The target is a ChrR-like cupin domain-containing protein from Pedobacter ginsenosidimutans, and the sequence shown may be only one domain of it. Cupins are built around a small barrel of β-strands.

Target sequence: MKYQHIKPEDFIWMESEIGIQTARFSDFGVIMSVVRGKKGTTSKSHSHSEGSYIFIVSGKVKIDEFILEPGTAGACRPGAGHYQQTFLEDSEYIVCRSAKDSITLEEV

The binder is a nanobody, a single antibody domain that makes most of its contacts through three loops, CDR1 to CDR3.

Starting binder sequence: DVQLQESGGGSVQAGGSLTLSCTASGLDLRLSDVGWYRQAPGKERELIATITDPDYTWYKDSVQGRFIITRDNTGDNTKSTVTLQMNRLKPEDTAVYYCNTADQFRKRRTWGQGTRVTVSS

Predicted complex (target, then binder):
């Protein structure tokens, strides 16, 4: 098994909304997204999310009525409704979820 | 190796519509973040729309409300397609349009060859 790494200055970012950038890693049936948001940005999550975990790396993110600081872990259960997020500071967080099985994709 | 190919470009009068398609070999576009870029003559390539997990979309202000990016997320791996529907086209939308995805560990974006869109006034 070969270990690999990439430093943040080498991440490839895609703007997923004005003021929000995402670097996506999806090679192994696990999706990890690193999300950066600029202070003052507000966005709404979409309802299609499978279950996911979130971890706040830096800054301060408001999700609905909850204020999340670095070190906070959260979860969105499958079937959870929309939530609103606001970056109270320039912030970074990680989102992890399973990808669909590649075998399942080939069968369909 | 990953290869992307755009199609659906052409010439149209202002106010018209075109649909662009992005297809891939060597990767599954249903699992990728995909961006549409365009490059007008004499200008730099600019990002105009993205689709991310699973159907979250973003649009540059100049195309918001006129362009619609979608992804076929069905389980048919032979039809993995990302589409850009372009409505109410303007002469300033004239450009070569590219789709793009990223390969983090190879530190590069994969680009298609582009499809030309010309909008006459």
């Amino acid at each position: 098994m070969k270990y690999q790494h990439i430093k943040p200055e080498d991440f490839i970012w895609m703007e997923s909304e004005i003021g929000i950038q995402t670097a996506r890693f999806s090679d192994f049936g696990v999706i990890m997204s690193v999300v950066r948001g600029k202070k003052g940005t507000t966005s709404k999550s979409h309802s299609h999310s499978e279950g996911s975990y979130i971890f706040i790396v830096s800054g301060k993110v408001k999700i609905d009525e909850f204020i999340l600081e670095p070190g906070t872990a959260g979860a969105c259960r499958p079937g959870a409704g929309h939530y609103q997020q606001t970056f109270l500071e320039d912030s970074e967080y990680i989102v992890c979820r399973s990808a669909k099985d590649s075998i399942t994709l080939e069968e369909v | 190796d990953v290869q992307l190919q755009e199609s659906g470009g052409g010439s149209v009068q202002a106010g018209g519509s075109l649909t662009l398609s992005c297809t891939a070999s060597g990767l599954d576009l249903r699992l990728s973040d995909v961006g549409w870029y365009r490059q007008a003559p004499g200008k730099e390539r600019e990002l105009i729309a993205t689709i991310t997990d699973p159907d979250y979309t973003w649009y540059k202000d100049s195309v918001q409300g006129r362009f619609i990016i979608t992804r076929d997320n069905t389980g048919d791996n032979t039809k993995s397609t990302v589409t850009l529907q372009m409505n109410r086209l303007k002469p300033e939308d004239t450009a070569v349009y590219y789709c793009n995805t990223a390969d983090q560990f190879r530190k590069r974006r994969t680009w298609g060859q582009g499809t030309r869109v010309t909008v006459s006034s």

Numbers run straight along each chain as shown, not by an antibody numbering scheme.

The site on the target mixes greasy and charged surface. Strand residues M14, E15, S16 and E17 lie near R24, F25 and R97, and loop residues I6, I12, I18, D27 and I103 surround them. A binder here has nonpolar patches to cover and charges of both signs to answer.

Structures and outcomes alike are computed: each verdict on binding comes from a score of a predicted interface, and nothing here has been measured. Each trial changes the running best, meaning the best design so far, and asks how the prediction responds.

## Trial 1: R108N/R109N

Both changes are in CDR3. In the starting design, binder R108 only grazes the target's I12. Its neighbor R109 lies against I12 and hydrogen-bonds through its side chain to the backbone of the target's W13. Where does the R108N/R109N variant land relative to the running best in predicted binding?

Below it, so the starting design stays the running best. The model no longer places the variant with confidence, so no new contacts can be read for either asparagine. One possible reason is that asparagine is short and polar, and offers I12 less nonpolar surface than arginine's long chain does.

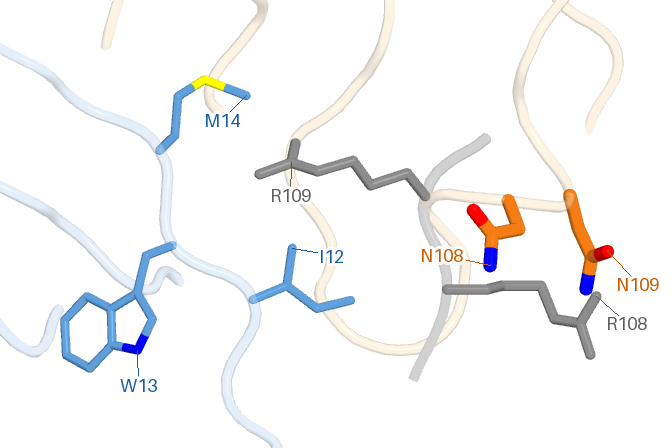
Binder changes R108N/R109N, with old side chains gray, new ones orange and the target's I12, W13 and M14 blue; the variant is laid onto the earlier design's pose. The close-ups each come from a single predicted structure, whose polar contacts are dashed; only those that persist from model to model count as bonds in the text.

## Trial 2: L31N/V34T

Now two CDR1 positions change. Binder L31 hydrogen-bonds to the target's R24 through its backbone, and V34 makes slight contact with the target's M14. True or false: L31N/V34T is predicted to strengthen binding to the target.

False; predicted binding is essentially unchanged, and the running best stays. N31 keeps the backbone bond to R24 and adds one to S26, while T34 touches M14 as lightly as valine did. Elsewhere, binder Y56 gains contact with the target's I103 and L105, and the backbone of T57 bonds to K44. A likely reason for the small effect is that a backbone bond can survive a change of side chain.

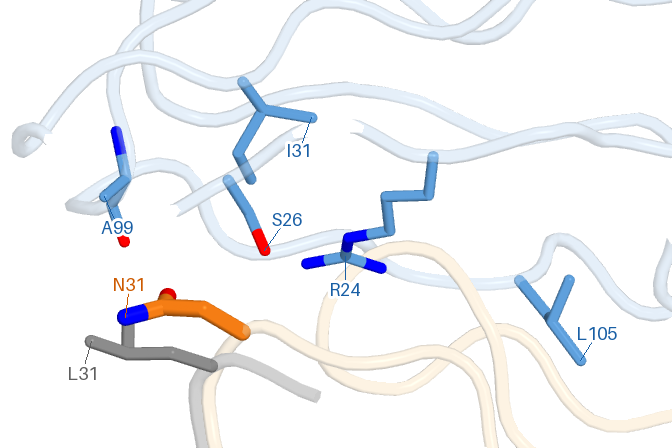
Binder change L31N beside the target's R24, S26, I31, A99 and L105.

## Trial 3: P54K/R109S

Binder P54, in CDR2, rests against the target's H46. R109 again contacts I12 and bonds to the backbone of W13. Give a verdict on P54K/R109S: is predicted binding tighter, looser, or the same?

Looser, and the running best is kept. The variant's placement is too uncertain to show what K54 or S109 touches. Proline's ring stiffens a loop and lysine's flexible chain does not, which may matter here, but the trial cannot separate that from the loss of R109.

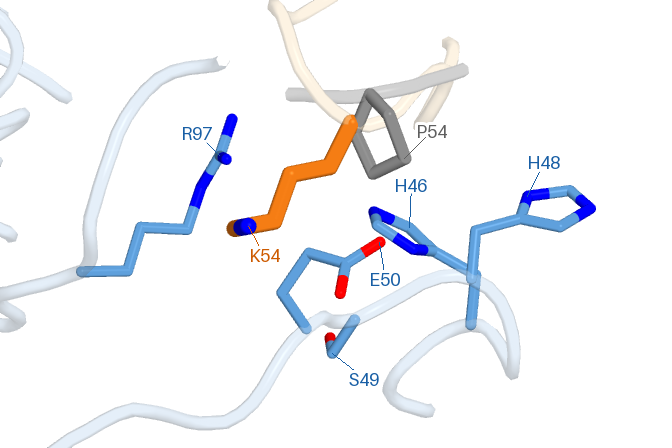
Binder change P54K near the target's H46, H48, S49, E50 and R97, with the variant laid onto the earlier design's pose.

## Trial 4: D33E/Q104W

Binder D33, in CDR1, forms a salt bridge with the target's R24 and also contacts M14. Q104, in CDR3, hydrogen-bonds through its side chain to the backbones of I12 and R24, and lies against I12 and F25. Where does the D33E/Q104W variant land relative to the running best in predicted binding?

Below it, so the design is not carried forward. No dependable pose emerges, and the new contacts stay unknown. E33 keeps the negative charge, but W104 replaces a compact amide with a bulky aromatic ring that probably cannot make the same pair of hydrogen bonds.

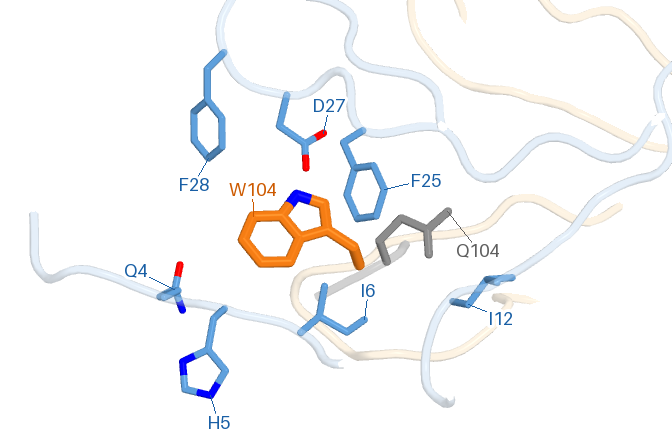
Binder change Q104W near the target's Q4, H5, I6, I12, F25, D27 and F28.

## Trial 5: S32H/Q104N

The same CDR3 position is tried again, with a different partner. Binder S32 lightly touches the target's R24, and Q104 has the bonds and packing just described. True or false: S32H/Q104N is predicted to strengthen binding to the target.

True, predicted binding improves, and this variant becomes the running best. N104 keeps every listed contact of Q104, plausibly because asparagine carries the same amide group on a shorter chain. H32 grazes R24 and S26. Around them, binder R106 gains a salt bridge with the target's D27, L31 reaches I103 and A102 reaches M14, while K107 loses its salt bridge with D10 and its contact with I6. Which change deserves the credit is not settled.

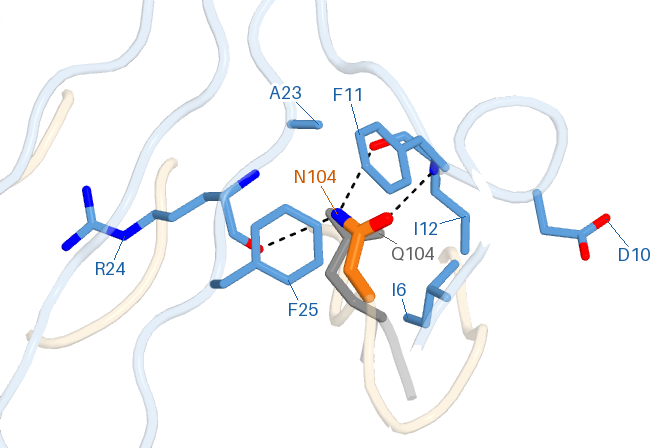
Binder change Q104N near the target's I6, D10, F11, I12, A23, R24 and F25.

## Trial 6: R30V/L31A

In the new running best, binder R30 brushes the target's I103. L31 bonds through its backbone to R24 and S26, and its side chain covers I103 and L105. Give a verdict on R30V/L31A: is predicted binding tighter, looser, or the same?

Looser, and the running best stands. The binder's pose shifts. V30 has no lasting contact with the target, A31 keeps only the backbone bond to R24, and binder A102 comes away from M14. Alanine's small side chain probably leaves I103 and L105 less well covered than leucine did.

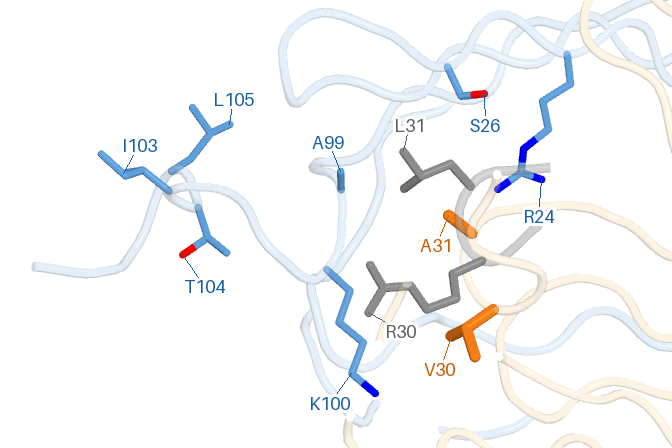
Binder changes R30V/L31A near the target's R24, S26, A99, K100, I103, T104 and L105.

## Trial 7: P54N/W58T

Both changes are in CDR2. Binder P54 now sits against the target's S102. W58 hydrogen-bonds to E17 and spreads over E17 and I18. Where does the P54N/W58T variant land relative to the running best in predicted binding?

Far below it, and nothing is carried forward. The prediction gives no reliable placement, so the contacts of N54 and T58 cannot be described. Threonine has far less surface than tryptophan to lay over I18, which may account for part of the drop.

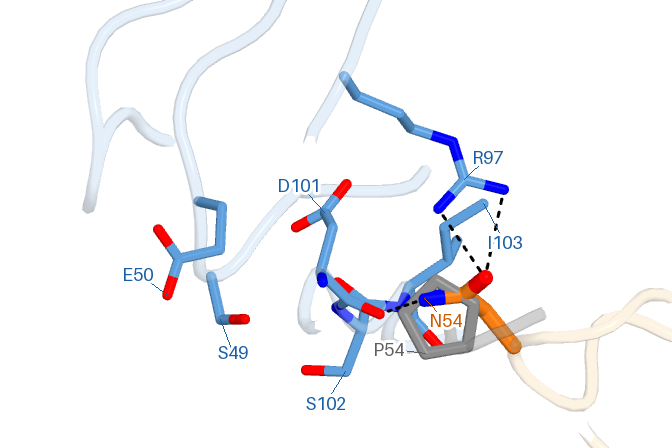
Binder change P54N near the target's S49, E50, R97, D101, S102 and I103.

## Trial 8: D53E/N104G

Binder D53, in CDR2, forms salt bridges with the target's R24 and R97. N104 bonds to the backbones of I12 and R24 and contacts I12 and F25. True or false: D53E/N104G is predicted to strengthen binding to the target.

False; predicted binding gets much weaker, and the running best holds. The model cannot settle on a pose. Glycine has no side chain with which to make N104's hydrogen bonds, a likely part of the loss. E53 keeps the acid's charge, yet that does not rescue the pair.

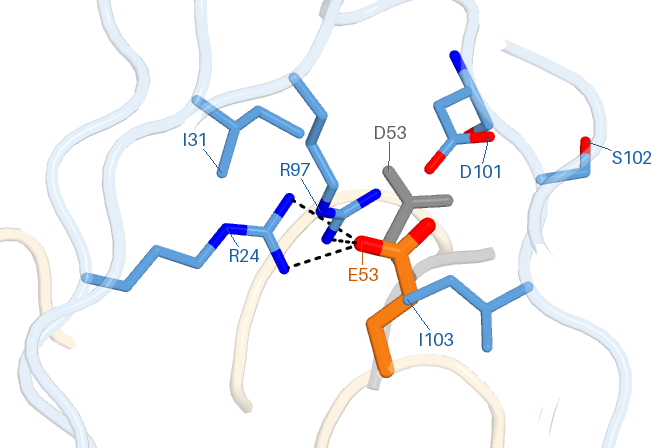
Binder change D53E near the target's R24, I31, R97, D101, S102 and I103.

## Trial 9: R106Y/R108Q

Two CDR3 arginines change. Binder R106 forms a salt bridge with the target's D27, while R108 just reaches I12. Give a verdict on R106Y/R108Q: is predicted binding tighter, looser, or the same?

Much looser, so the running best does not move. Confidence in the pose is lost, and with it any view of the new contacts. Tyrosine is neutral and cannot form a salt bridge with D27, which probably hurts, though R108Q arrives at the same time.

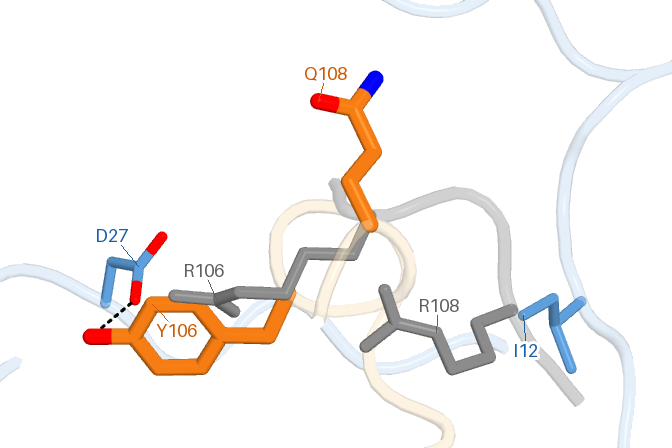
Binder changes R106Y/R108Q near the target's I12 and D27.

## Trial 10: D55Y/T101G

Binder D55, in CDR2, hydrogen-bonds through its side chain to the backbone of the target's S49. T101, in CDR3, makes faint contact with M14. Where does the D55Y/T101G variant land relative to the running best in predicted binding?

Below it, and the running best remains. The pose shifts. Y55 only skims I103 and L105, and G101 has no steady contact. Binder T50 trades its bond to the backbone of S16 for one to the backbone of E15, T52 gains a bond to S16, and Y56 settles on E17 as L47 leaves it. Faint aromatic contact may be a poor exchange for D55's hydrogen bond.

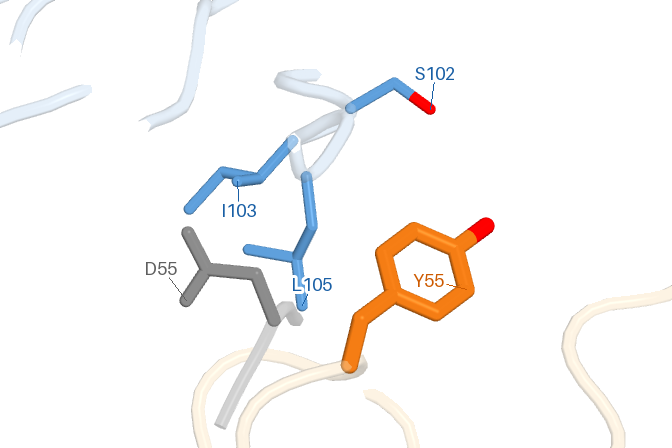
Binder change D55Y near the target's S102, I103 and L105, with the old binder laid onto the new pose.

## Trial 11: D53E/R109Y

D53E returns with a new partner. Binder D53 still pairs with the target's R24 and R97, and R109 still contacts I12 and bonds to the backbone of W13. True or false: D53E/R109Y is predicted to strengthen binding to the target.

False; predicted binding becomes far weaker, and the running best is unchanged. Again the pose is too doubtful to read contacts from. Glutamate has aspartate's charge on a longer chain, so extra length may be unwelcome at 53, but R109Y could also be to blame.

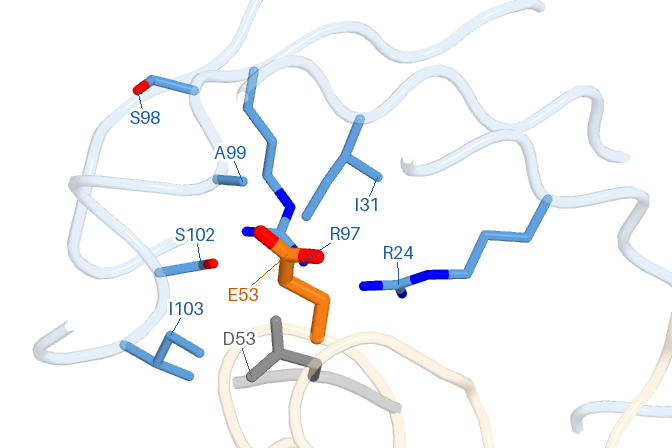
Binder change D53E near the target's R24, I31, R97, S98, A99, S102 and I103, with the variant laid onto the earlier design's pose.

## Trial 12: W58K/K107M

Binder W58 bonds to the target's E17 and covers E17 and I18. K107, in CDR3, makes only passing contact with I12. Give a verdict on W58K/K107M: is predicted binding tighter, looser, or the same?

Much looser; the running best stays in place. No trustworthy pose is available for K58 or M107. Lysine's positive charge could in principle attract E17, but it lacks tryptophan's broad aromatic surface, and that may be the greater loss.

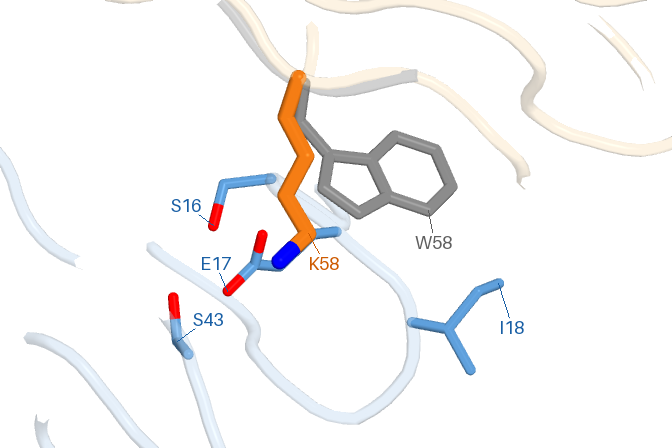
Binder change W58K near the target's S16, E17, I18 and S43, with the variant laid onto the earlier design's pose.

## Trial 13: Y56F/R109H

Binder Y56, in CDR2, hydrogen-bonds to the target's E17 and lies on H46. R109 has its usual contact with I12 and bond to the backbone of W13. Where does the Y56F/R109H variant land relative to the running best in predicted binding?

On par, so the running best is kept. F56 loses the hydrogen bond but rests on E17, K44 and H46, and H109 lightly touches I12 and M14. Binder L31 moves from I103 to A99, T50 picks up E15, and L47 gives up E15 and E17. Phenylalanine keeps tyrosine's ring without its hydroxyl, which may be why so much of the contact survives.

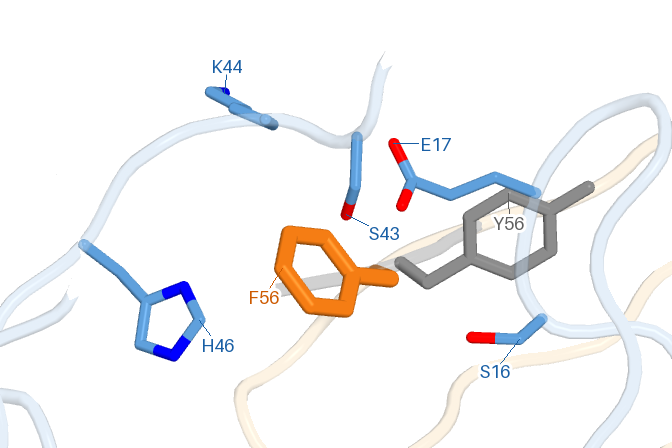
Binder change Y56F near the target's S16, E17, S43, K44 and H46, with the old binder laid onto the new pose.

## Trial 14: V34W/N100F

Binder V34 in CDR1 and N100 in CDR3 both lightly touch the target's M14. True or false: V34W/N100F is predicted to strengthen binding to the target.

False; predicted binding gets far weaker, and the running best survives. F100 does settle onto M14, while W34 touches it no more than valine did. The pose shifts: binder T50 gains M14 and a bond to the backbone of E15, and T52 bonds to S16, but L31 loses I103 and L47 loses E15 and E17. Two large aromatic rings may crowd this spot and push other contacts away.

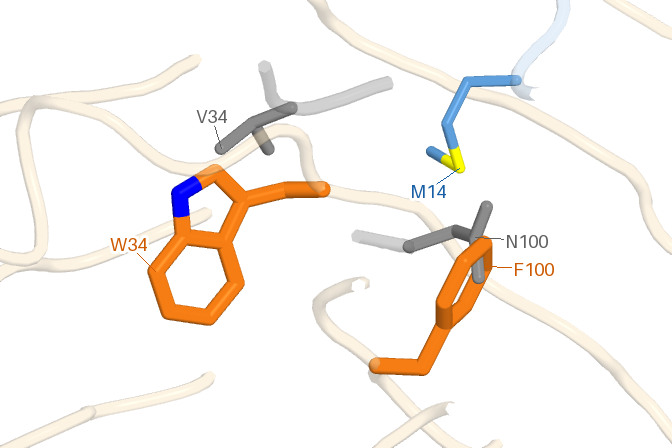
Binder changes V34W/N100F near the target's M14.

## Trial 15: A102W/D103M

Both changes are in CDR3. Binder A102 nestles against the target's I12 and M14. D103 sits close to the target's D27, and the two negative charges should repel. Give a verdict on A102W/D103M: is predicted binding tighter, looser, or the same?

Much looser, and the running best is retained. The new side chains have no well-defined positions. D103M removes a repulsion, so the trouble may lie with W102, whose bulk far exceeds alanine's.

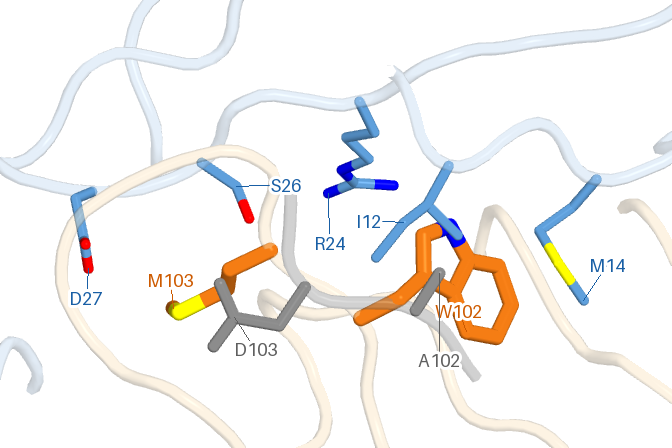
Binder changes A102W/D103M near the target's I12, M14, R24, S26 and D27.

## Trial 16: H32Y/N104Q

Binder H32 brushes the target's R24 and S26. N104 bonds to the backbones of I12 and R24 and contacts I12 and F25. Where does the H32Y/N104Q variant land relative to the running best in predicted binding?

Below it, so H32 and N104 stay. Y32 gains firmer contact with S26. Q104 still contacts I12 and F25 and bonds to the backbone of I12, but its bond to R24 is gone, a plausible cost. Binder W58 gains S16, while T50 loses its packing there and L47 lets go of E17.

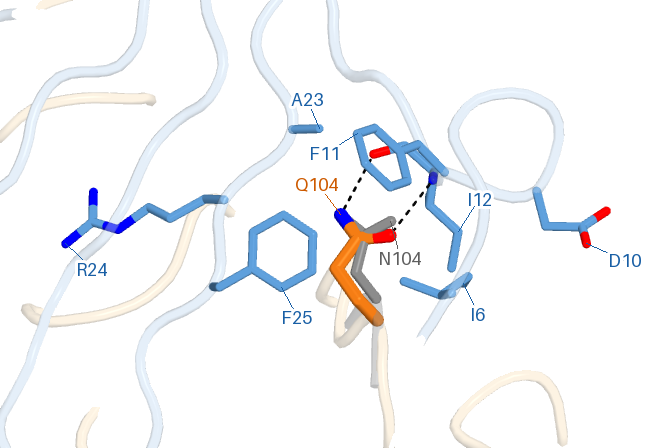
Binder change N104Q near the target's I6, D10, F11, I12, A23, R24 and F25.

## Trial 17: F105L/R109L

Binder F105, in CDR3, covers the target's Q4, I6 and F25. R109 contacts I12 and bonds to the backbone of W13. True or false: F105L/R109L is predicted to strengthen binding to the target.

True, predicted binding improves, and this variant becomes the running best. L105 contacts Q4, D27 and F28 and forms a backbone bond to Q4. L109 gives up the bond to W13 but stays against I12, and binder K107 regains I6. Leucine is nonpolar, which should suit I12, though the two changes cannot be credited separately.

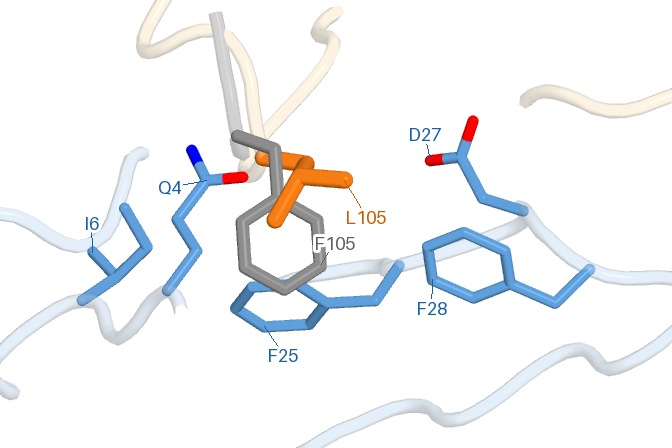
Binder change F105L near the target's Q4, I6, F25, D27 and F28.

## Trial 18: D33N/D53G

Binder D33 contacts the target's M14 and R24 and forms a salt bridge with R24. D53 forms one with R97. Give a verdict on D33N/D53G: is predicted binding tighter, looser, or the same?

Tighter, and this variant becomes the running best. N33 stays on M14 and hydrogen-bonds to R24, while G53 barely reaches R97. Binder L105 moves from Q4 onto F25, and D103 is no longer close to D27. Asparagine can keep a polar link to R24 without a charge, but the contacts do not explain why giving up two salt bridges helps.

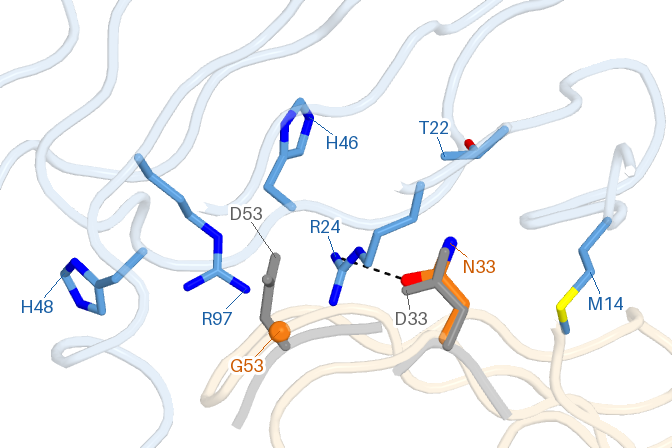
Binder changes D33N/D53G near the target's M14, T22, R24, H46, H48 and R97.

## The overall best

The design from trial 18 finishes as the overall best, and its predicted binding is far better than the starting design's. It carries S32H, D33N, D53G, Q104N, F105L and R109L.

Final binder sequence: DVQLQESGGGSVQAGGSLTLSCTASGLDLRLHNVGWYRQAPGKERELIATITGPDYTWYKDSVQGRFIITRDNTGDNTKSTVTLQMNRLKPEDTAVYYCNTADNLRKRLTWGQGTRVTVSS

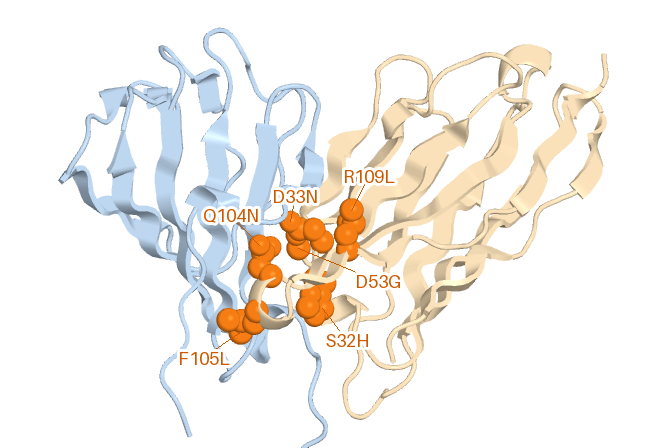
The whole final complex, with the target pale blue, the binder pale orange and the side chains that differ from the start shown as orange spheres.

## What does this target want from a binder?

Most changes came in pairs, so these lessons are what the predictions favor, not settled rules.

In CDR3, the predictions favor a short amide at 104, bonding to the backbones of the target's I12 and R24. Asparagine appears in every later gain, while the trials with tryptophan, glycine or a return to glutamine all lose. A small residue at 102 fits against I12 and M14. An arginine at 106 can pair with D27. Position 109 seems to favor nonpolar contact with I12: leucine is in a winning pair, histidine in a neutral one, and asparagine, serine and tyrosine in losing ones. Leucine at 105 also serves well.

In CDR2, a broad aromatic at 58 looks valuable over E17 and I18, since both trials that remove it fall far. Proline at 54 is worth keeping, as both replacements lose. At 53, glutamate fails twice, whereas glycine wins beside D33N, so an acid there is not essential.

In CDR1, leucine at 31 can cover I103, and asparagine at 33 can bond to R24 while touching M14. Histidine at 32 does better than tyrosine in the pairs tried.

What should a designer avoid? Chiefly, bulky aromatics packed in near M14, the loss of the positive charge facing D27, and the assumption that every salt bridge must be kept.